# Edits to a minibinder against a Glycomyces YbaB/EbfC family protein

The target was a YbaB/EbfC family nucleoid-associated protein from Glycomyces.

Target sequence: MDFRGTDPEAAIERVAAWRARVDKMAADTRAMSERLEELRCTLGDPNRVVELTVDSGGMLLDLRFSERIRRIPPEEASRIVMETLGEARRRVSEETARVIGETMGEDSRAGQAIADRIRDRLVPAGPEGRR

Starting binder sequence: MSIFDLFDDDDPDVFADVIAYIARSEKPLSKKEIREILEELRKNGLSDEGVEAVRALINFLQRR

In silico complex, binder last:
Amino acid sequence: MDFRGTDPEAAIERVAAWRARVDKMAADTRAMSERLEELRCTLGDPNRVVELTVDSGGMLLDLRFSERIRRIPPEEASRIVMETLGEARRRVSEETARVIGETMGEDSRAGQAIADRIRDRLVPAGPEGRR
Amino acid sequence: MSIFDLFDDDDPDVFADVIAYIARSEKPLSKKEIREILEELRKNGLSDEGVEAVRALINFLQRR
């Protein structure tokens, strides 16, 4: 085995493989971004008092009440909305992680960093999330 | 550590490391910084389509 240098044909193959990885990463990133931009979660509470929709950034896009809201004390209605919103954001976080794994690959360092960033925004852990 | 330091290493997966760096950055990148990063990625072999994909990702991650 020649240990002193790189075979010219092997070097060409390594450059081609590297460029293929670059092209794949770009395509995967585009696919991920497109799916995240269209991601929505619509969720209602068990007693059908509220229904809401959030996007991949956790933005509340829609909030609807049923006629049952008229029989709910205001404090309870607020609690139901906040609990339903929290659950919707948790589900979006899980779906976002799934989308990233499907597009970028389960072992992608970039994908893992993106998923972590989004999860931290959607489902804050500890005191900062309660402000 | 500057994001541009990632291009000085013999990192065979520099594009993934650049994206991970951007995703973990808490400070929004300026328009100038974004342009410089995309130019560096292009110099390191990213296609025009790839540059646009990374630009879109940065905008998504920095959306408030």
């Amino acid at each position: 085995m020649d240990f002193r240098g790189t075979d010219p044909e092997a070097a060409i193959e390594r450059v081609a493989a590297w460029r293929a990885r670059v092209d794949k990463m770009a395509a995967d990133t585009r696919a991920m971004s497109e799916r995240l931009e269209e991601l929505r979660c619509t969720l209602g509470d068990p007693n059908r008092v509220v229904e809401l929709t959030v996007d991949s950034g956790g933005m509340l896009l829609d909030l609807r009440f049923s006629e049952r809201i008229r029989r709910i004390p205001p404090e309870e209605a607020s609690r139901i909305v906040m609990e339903t919103l929290g659950e919707a954001r948790r589900r979006v976080s899980e779906e976002t992680a799934r989308v990233i794994g499907e597009t970028m690959g389960e072992d992608s360092r970039a994908g893992q960093a993106i998923a972590d960033r989004i999860r931290d925004r959607l489902v804050p852990a500890g005191p900062e999330g309660r402000r | 550590m500057s994001i541009f330091d990632l291009f000085d290493d013999d990192d065979p997966d520099v594009f993934a490391d650049v994206i991970a760096y951007i995703a973990r950055s808490e400070k929004p990148l300026s328009k100038k910084e974004i342009r410089e990063i995309l130019e560096e990625l292009r110099k390191n072999g990213l296609s025009d389509e790839g540059v646009e994909a990374v630009r879109a990702l940065i905008n998504f991650l920095q959306r408030r």

All structures and outcomes below were predicted by a model rather than measured, and real binding may differ.

## F15Y, A16E and I19L

Together, F15Y, A16E and I19L were predicted to improve binding greatly, and this variant became the running best. In the binder's second helix, A16 had only grazed target A110. E16 packed against target M25, R109 and A110, formed a salt bridge with R109, and hydrogen-bonded to S108 and the backbone of R109 and A110. A carboxylate suits such a site, where a positive charge lies beside backbone amides.

Binder F15 had packed on target W18, V22 and M25, whereas Y15 lay against M25 and A26 and hydrogen-bonded to T29. Binder L19 kept the isoleucine's contact with target A110 but not with I114. No single edit could be credited with the gain.

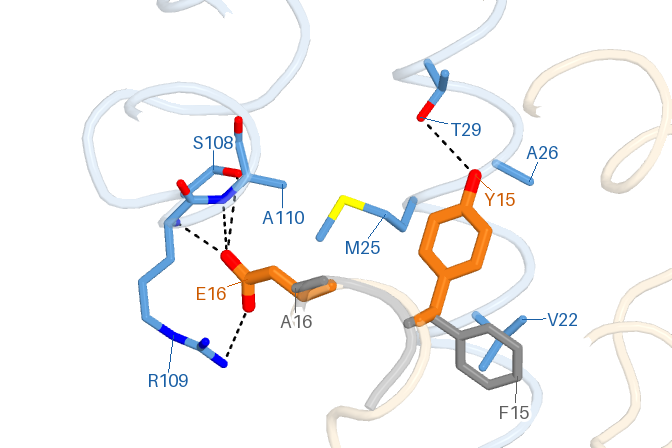
Binder edits A16E and F15Y, with old side chains in gray, new ones in orange, and target residues including M25, T29, R109 and A110 in blue. Throughout, dashed lines are the polar contacts of just the one model drawn; the text goes by what most predictions agree on, which may be fewer bonds.

## G50S

The modelled interaction became much weaker with G50S, and the edit was discarded. In the binder's fourth helix, G50 had lightly touched target A26. The serine hydrogen-bonded to target D23, and binder L46 gained packing on target V22. However, binder I22 lost a backbone hydrogen bond to target R117, binder A53 left target T29, and binder R63 lost its salt bridge with target E37. These scattered losses suggested a shifted fit, although the local contacts did not explain why.

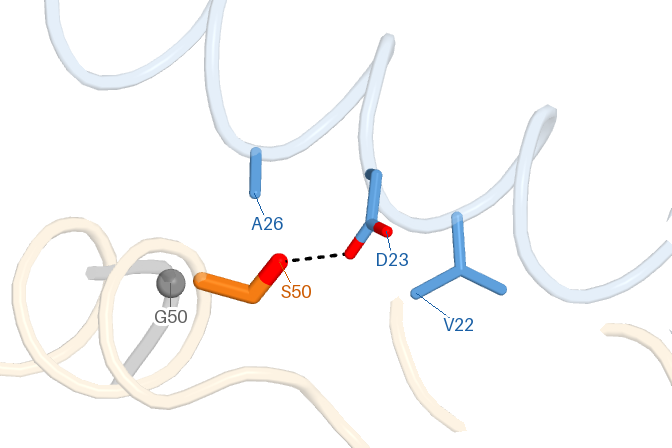
G50S beside target V22, D23 and A26.

## A20I

A20I was predicted to be beneficial and was carried forward. The alanine, in the second helix, had hardly reached target R109, A110 and A113, while isoleucine packed against all of them. The larger nonpolar side chain probably filled space over the alanines and the aliphatic stem of the arginine. Binder L61 also gained packing on target I118, and the variant came out ahead despite losses that included the hydrogen bond from binder E16 to target S108.

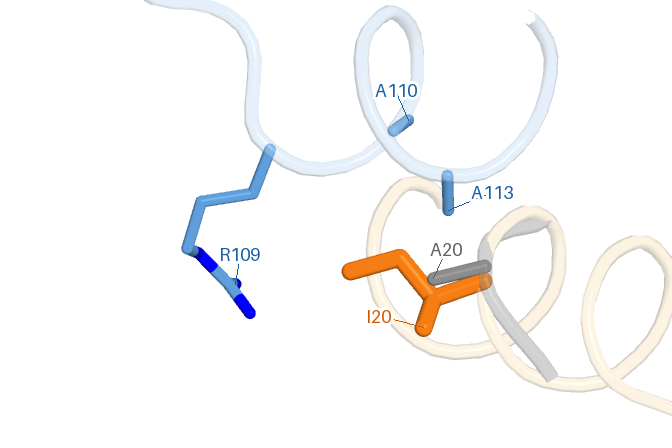
A20I with target R109, A110 and A113.

## E26P, N44K and R64Q

The combination of E26P, N44K and R64Q strengthened the modelled interaction and became the running best. Binder loop position 26 had no stable target contact before or after. In the third helix, N44 had packed on target W18, which K44 only brushed. At the binder's C-terminus, R64 had grazed target M59, and Q64 grazed G57, M59 and R121.

These contacts did not account for the gain. Proline may have stiffened the loop, or removing a positive charge near target R121 may have helped, but neither was tested alone.

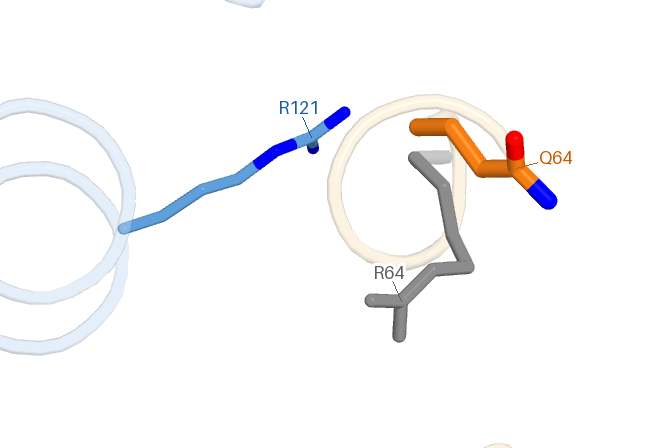
R64Q near target R121.

## E49W, L57A and F60M

E49W, L57A and F60M, all in the fourth helix, were together predicted to impair binding and were not kept. Binder W49 packed on target A26, A27 and R30, where glutamate had only skimmed R30. In contrast, binder A57 lacked the leucine's packing on target T29 and I114. Binder F60 had packed on target L36, S56 and I118, whereas M60 reached M32 and L36 and lost a backbone hydrogen bond to R121. Reduced nonpolar packing at this end of the helix plausibly outweighed what the tryptophan added.

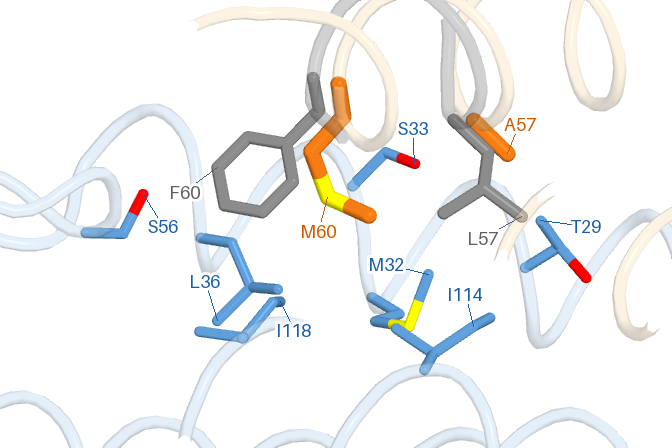
F60M and L57A among target residues including T29, M32, L36, I114 and I118.

## L57F

On its own, L57F was predicted to be deleterious, so leucine stayed. The phenylalanine retained packing on target T29 and I114 and added M32. Its binder neighbours fared less well: A53 lost target T29, and F60 exchanged target S56 and I118 for E37. The rigid ring may have gained its extra contact by displacing the surrounding helix.

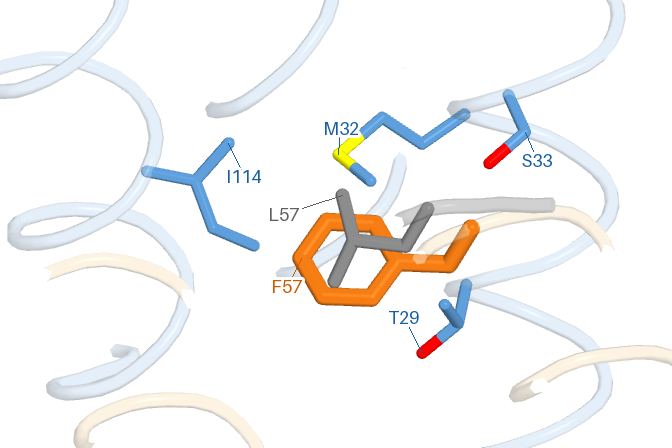
L57F with target T29, M32, S33 and I114.

## D17Q, R24K and R63F

The modelled interaction weakened with D17Q, R24K and R63F, and the running best was unchanged. Binder D17 had formed a salt bridge with target R109, but neutral Q17 made no lasting contact. Binder F63 only brushed target R121, giving up the arginine's salt bridge with E37 and backbone hydrogen bond to R121. Binder K24 packed on target A113, which R24 had merely grazed. Lost charge pairing in both the second and fourth helices was a likely cause, although the edits were not separated.

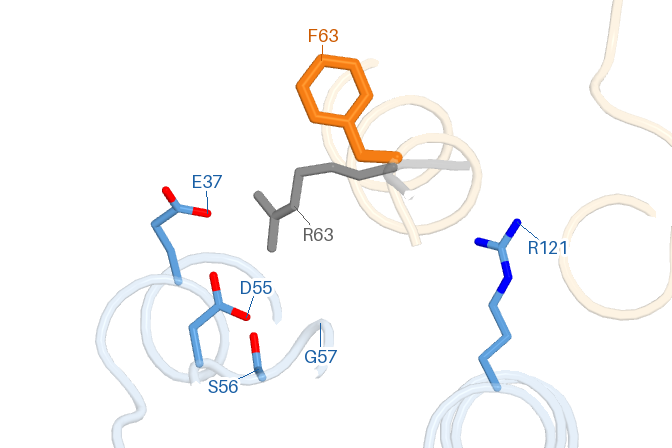
R63F with nearby target residues including E37, S56 and R121.

## E16D, G50E and R63I

A large loss in predicted binding followed E16D, G50E and R63I, and all were dropped. Binder D16 kept only the packing on target M25. Being one methylene shorter than glutamate, it apparently could not reach target R109 or the backbone of R109 and A110. Binder E50, replacing a glycine with little contact, packed on target A26 and paired with R19, but also placed a negative charge near D23. Binder I63 could not maintain the salt bridge with target E37. Each edit thus carried a possible cost.

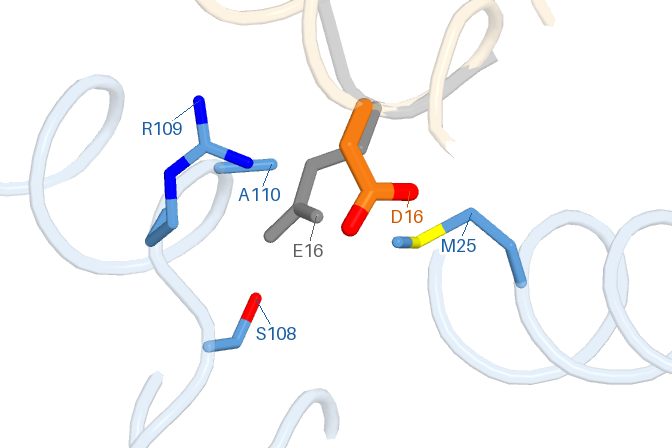
E16D beside target M25, S108, R109 and A110.

## Q64N

Q64N was predicted to be neutral and was not adopted. The shorter amide still grazed target G57 and R121 but no longer M59, and binder S25 lost its backbone hydrogen bond to target R117. With so little contact at the terminus, side-chain length seemed to matter little.

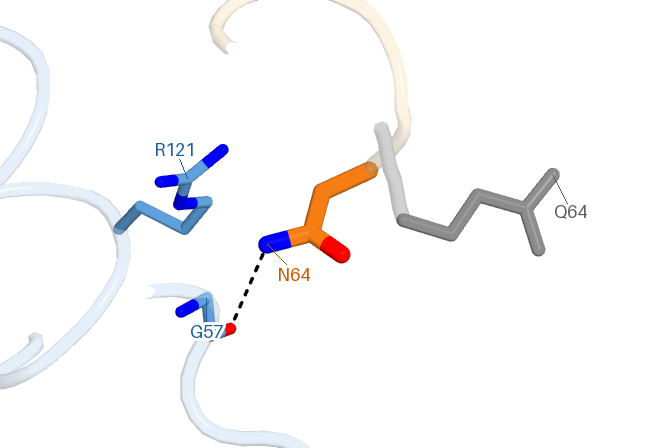
Q64N near target G57 and R121.

## G50S

Applied to the current running best, G50S was predicted to improve binding and was retained. As before, serine replaced a slight contact with target A26 by a hydrogen bond to D23. Binder L46 gained packing on target W18 and V22, and binder A53 moved from target T29 to A26. This time, the salt bridge between binder R63 and target E37 survived.

The same edit had been strongly deleterious in the model before A20I, E26P, N44K and R64Q were present. Its effect therefore appeared to depend on the rest of the binder, and the bond to D23 alone could not explain it.

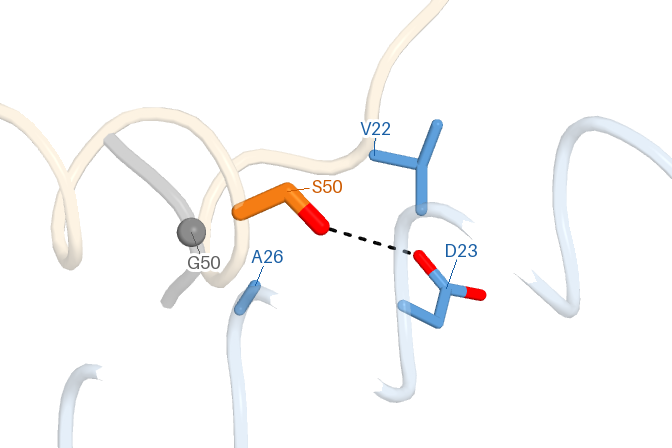
G50S in the later background, with target V22, D23 and A26.

## S25Q

S25Q left the modelled interaction essentially unchanged, and serine was kept. Both versions of this binder loop residue made a backbone hydrogen bond to target R117, a contact that needs no particular side chain.

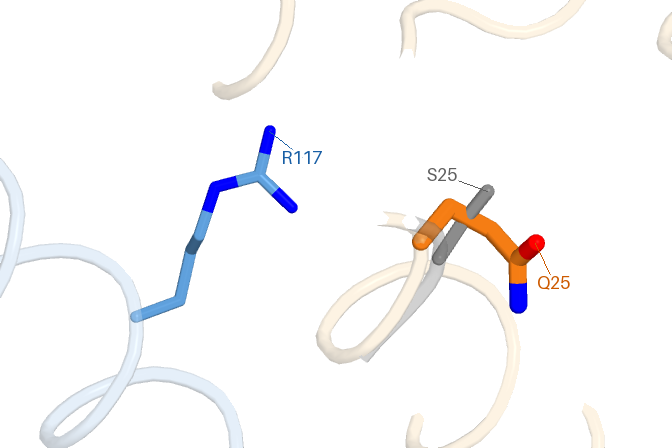
S25Q beside target R117.

## K27E

The charge reversal K27E had no clear effect on predicted binding and was not carried forward. Neither lysine nor glutamate at this binder loop position made steady contact with the target, which probably explained the tolerance.

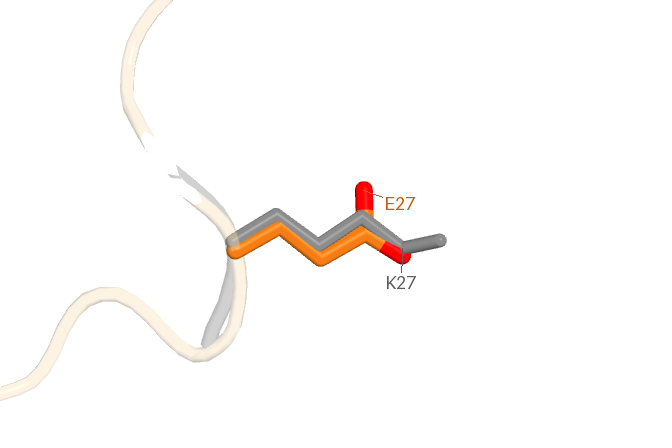
K27E, with no target residue close enough to be drawn.

## L19K, A53F and L57Y

L19K, A53F and L57Y were together predicted to impair binding severely and were discarded. Binder L19 had packed on target M25 and A110, binder A53 on A26 and R30, and binder L57 on I114. The variant could not be placed reliably on the target, so no new contacts could be assigned. A charge in a nonpolar site and bulky rings in already occupied space were both plausible causes.

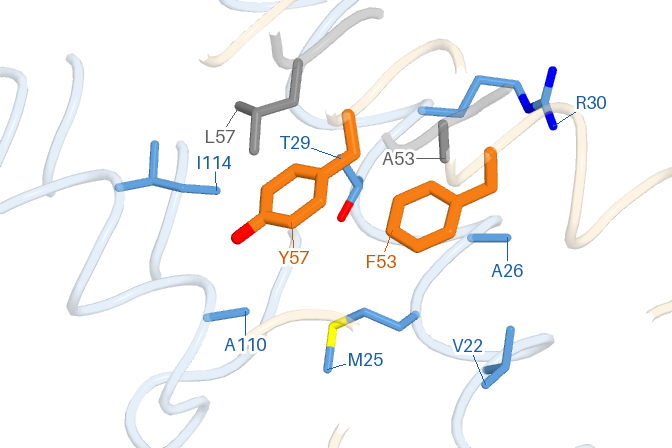
A53F and L57Y with target residues including A26, T29, R30 and I114.

## S47T

Predicted binding was about the same with S47T, and the running best stood. In the binder loop before the fourth helix, serine had lightly touched target R19 and D23, and threonine touched only D23. The added methyl group found no evident packing partner.

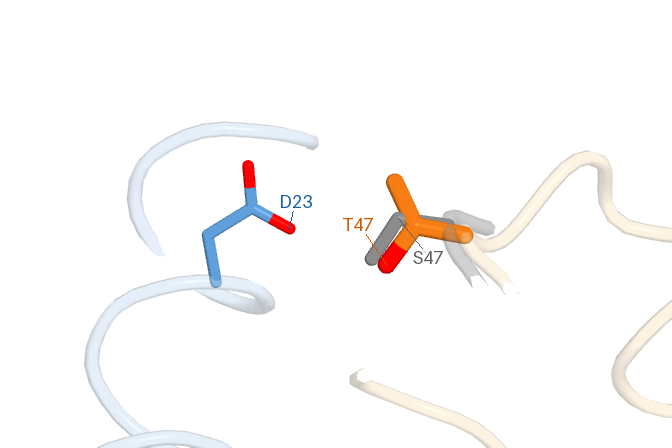
S47T near target D23.

## M1P

M1P was neutral in the model and was not adopted. The binder's N-terminal residue had no persistent contact with the target as either methionine or proline.

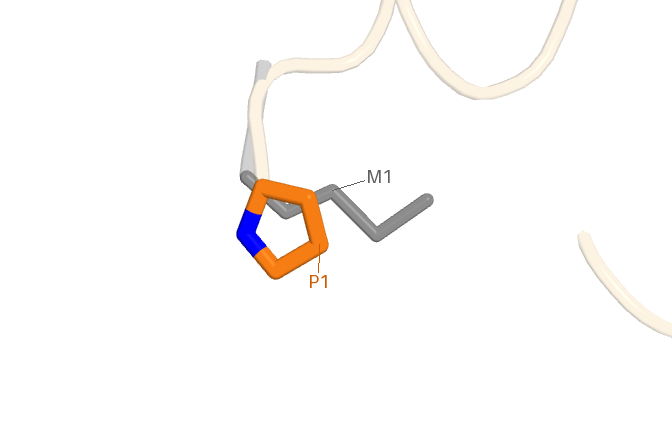
M1P, with no target residue within drawing range.

## K44G

K44G weakened the modelled interaction, so lysine remained. Both residues only brushed target W18, and the contacts did not explain the loss. Glycine is a poor helix former and may have loosened the binder's third helix.

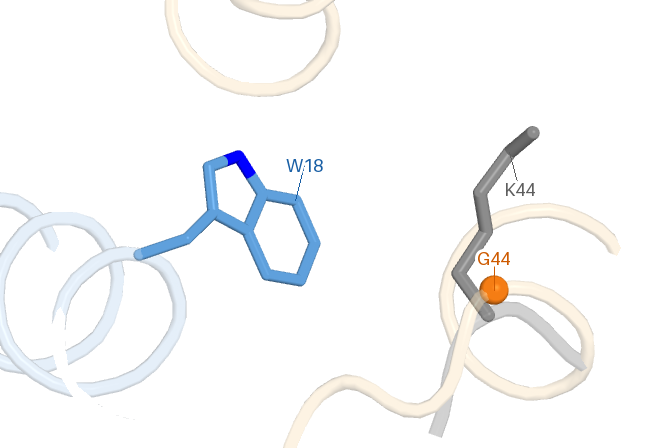
K44G beside target W18.

## The final design

The best design overall carried F15Y, A16E, I19L, A20I, E26P, N44K, G50S and R64Q. It was predicted to bind far better than the starting design, with a confidently modelled interface.

Final binder sequence: MSIFDLFDDDDPDVYEDVLIYIARSPKPLSKKEIREILEELRKKGLSDESVEAVRALINFLQRQ

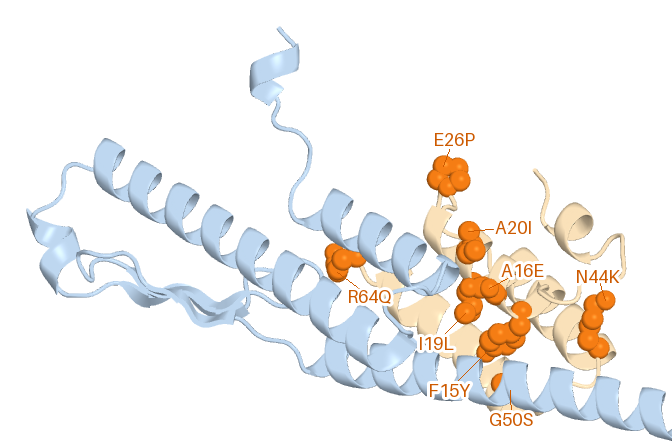
The final complex, with the target in pale blue, the binder in pale orange, and side chains that differ from the start as orange spheres.

## What the target wants from a binder

The predictions favored an interface carried mainly by the binder's second and fourth helices. In the second, they favored acidic residues at 16 and 17 facing target R109, with glutamate at 16 long enough to reach the target backbone as well. Around these, binder Y15 covered target V22, M25 and A26, binder L19 met M25 and A110, and binder A23 met A113 and I114. Isoleucine at 20, against target R109, A110 and A113, was predicted to be beneficial by itself.

In the fourth helix, the predictions favored a small residue at 53 against target A26 and R30, leucine at 57 against I114, phenylalanine at 60 against L36 and I118, and arginine at 63 to pair with E37. Serine at 50 could bond to target D23, but helped only in the later background.

The model argued against phenylalanine at binder position 57 and glycine at 44. Less certainly, because these edits came in groups, it disfavored shortening E16, removing the charges at 17 and 63, shrinking L57, replacing F60, enlarging A53, and charging positions 19 or 50. Binder positions 1, 25, 27, 47 and 64 tolerated the single substitutions tried, with no predicted gain.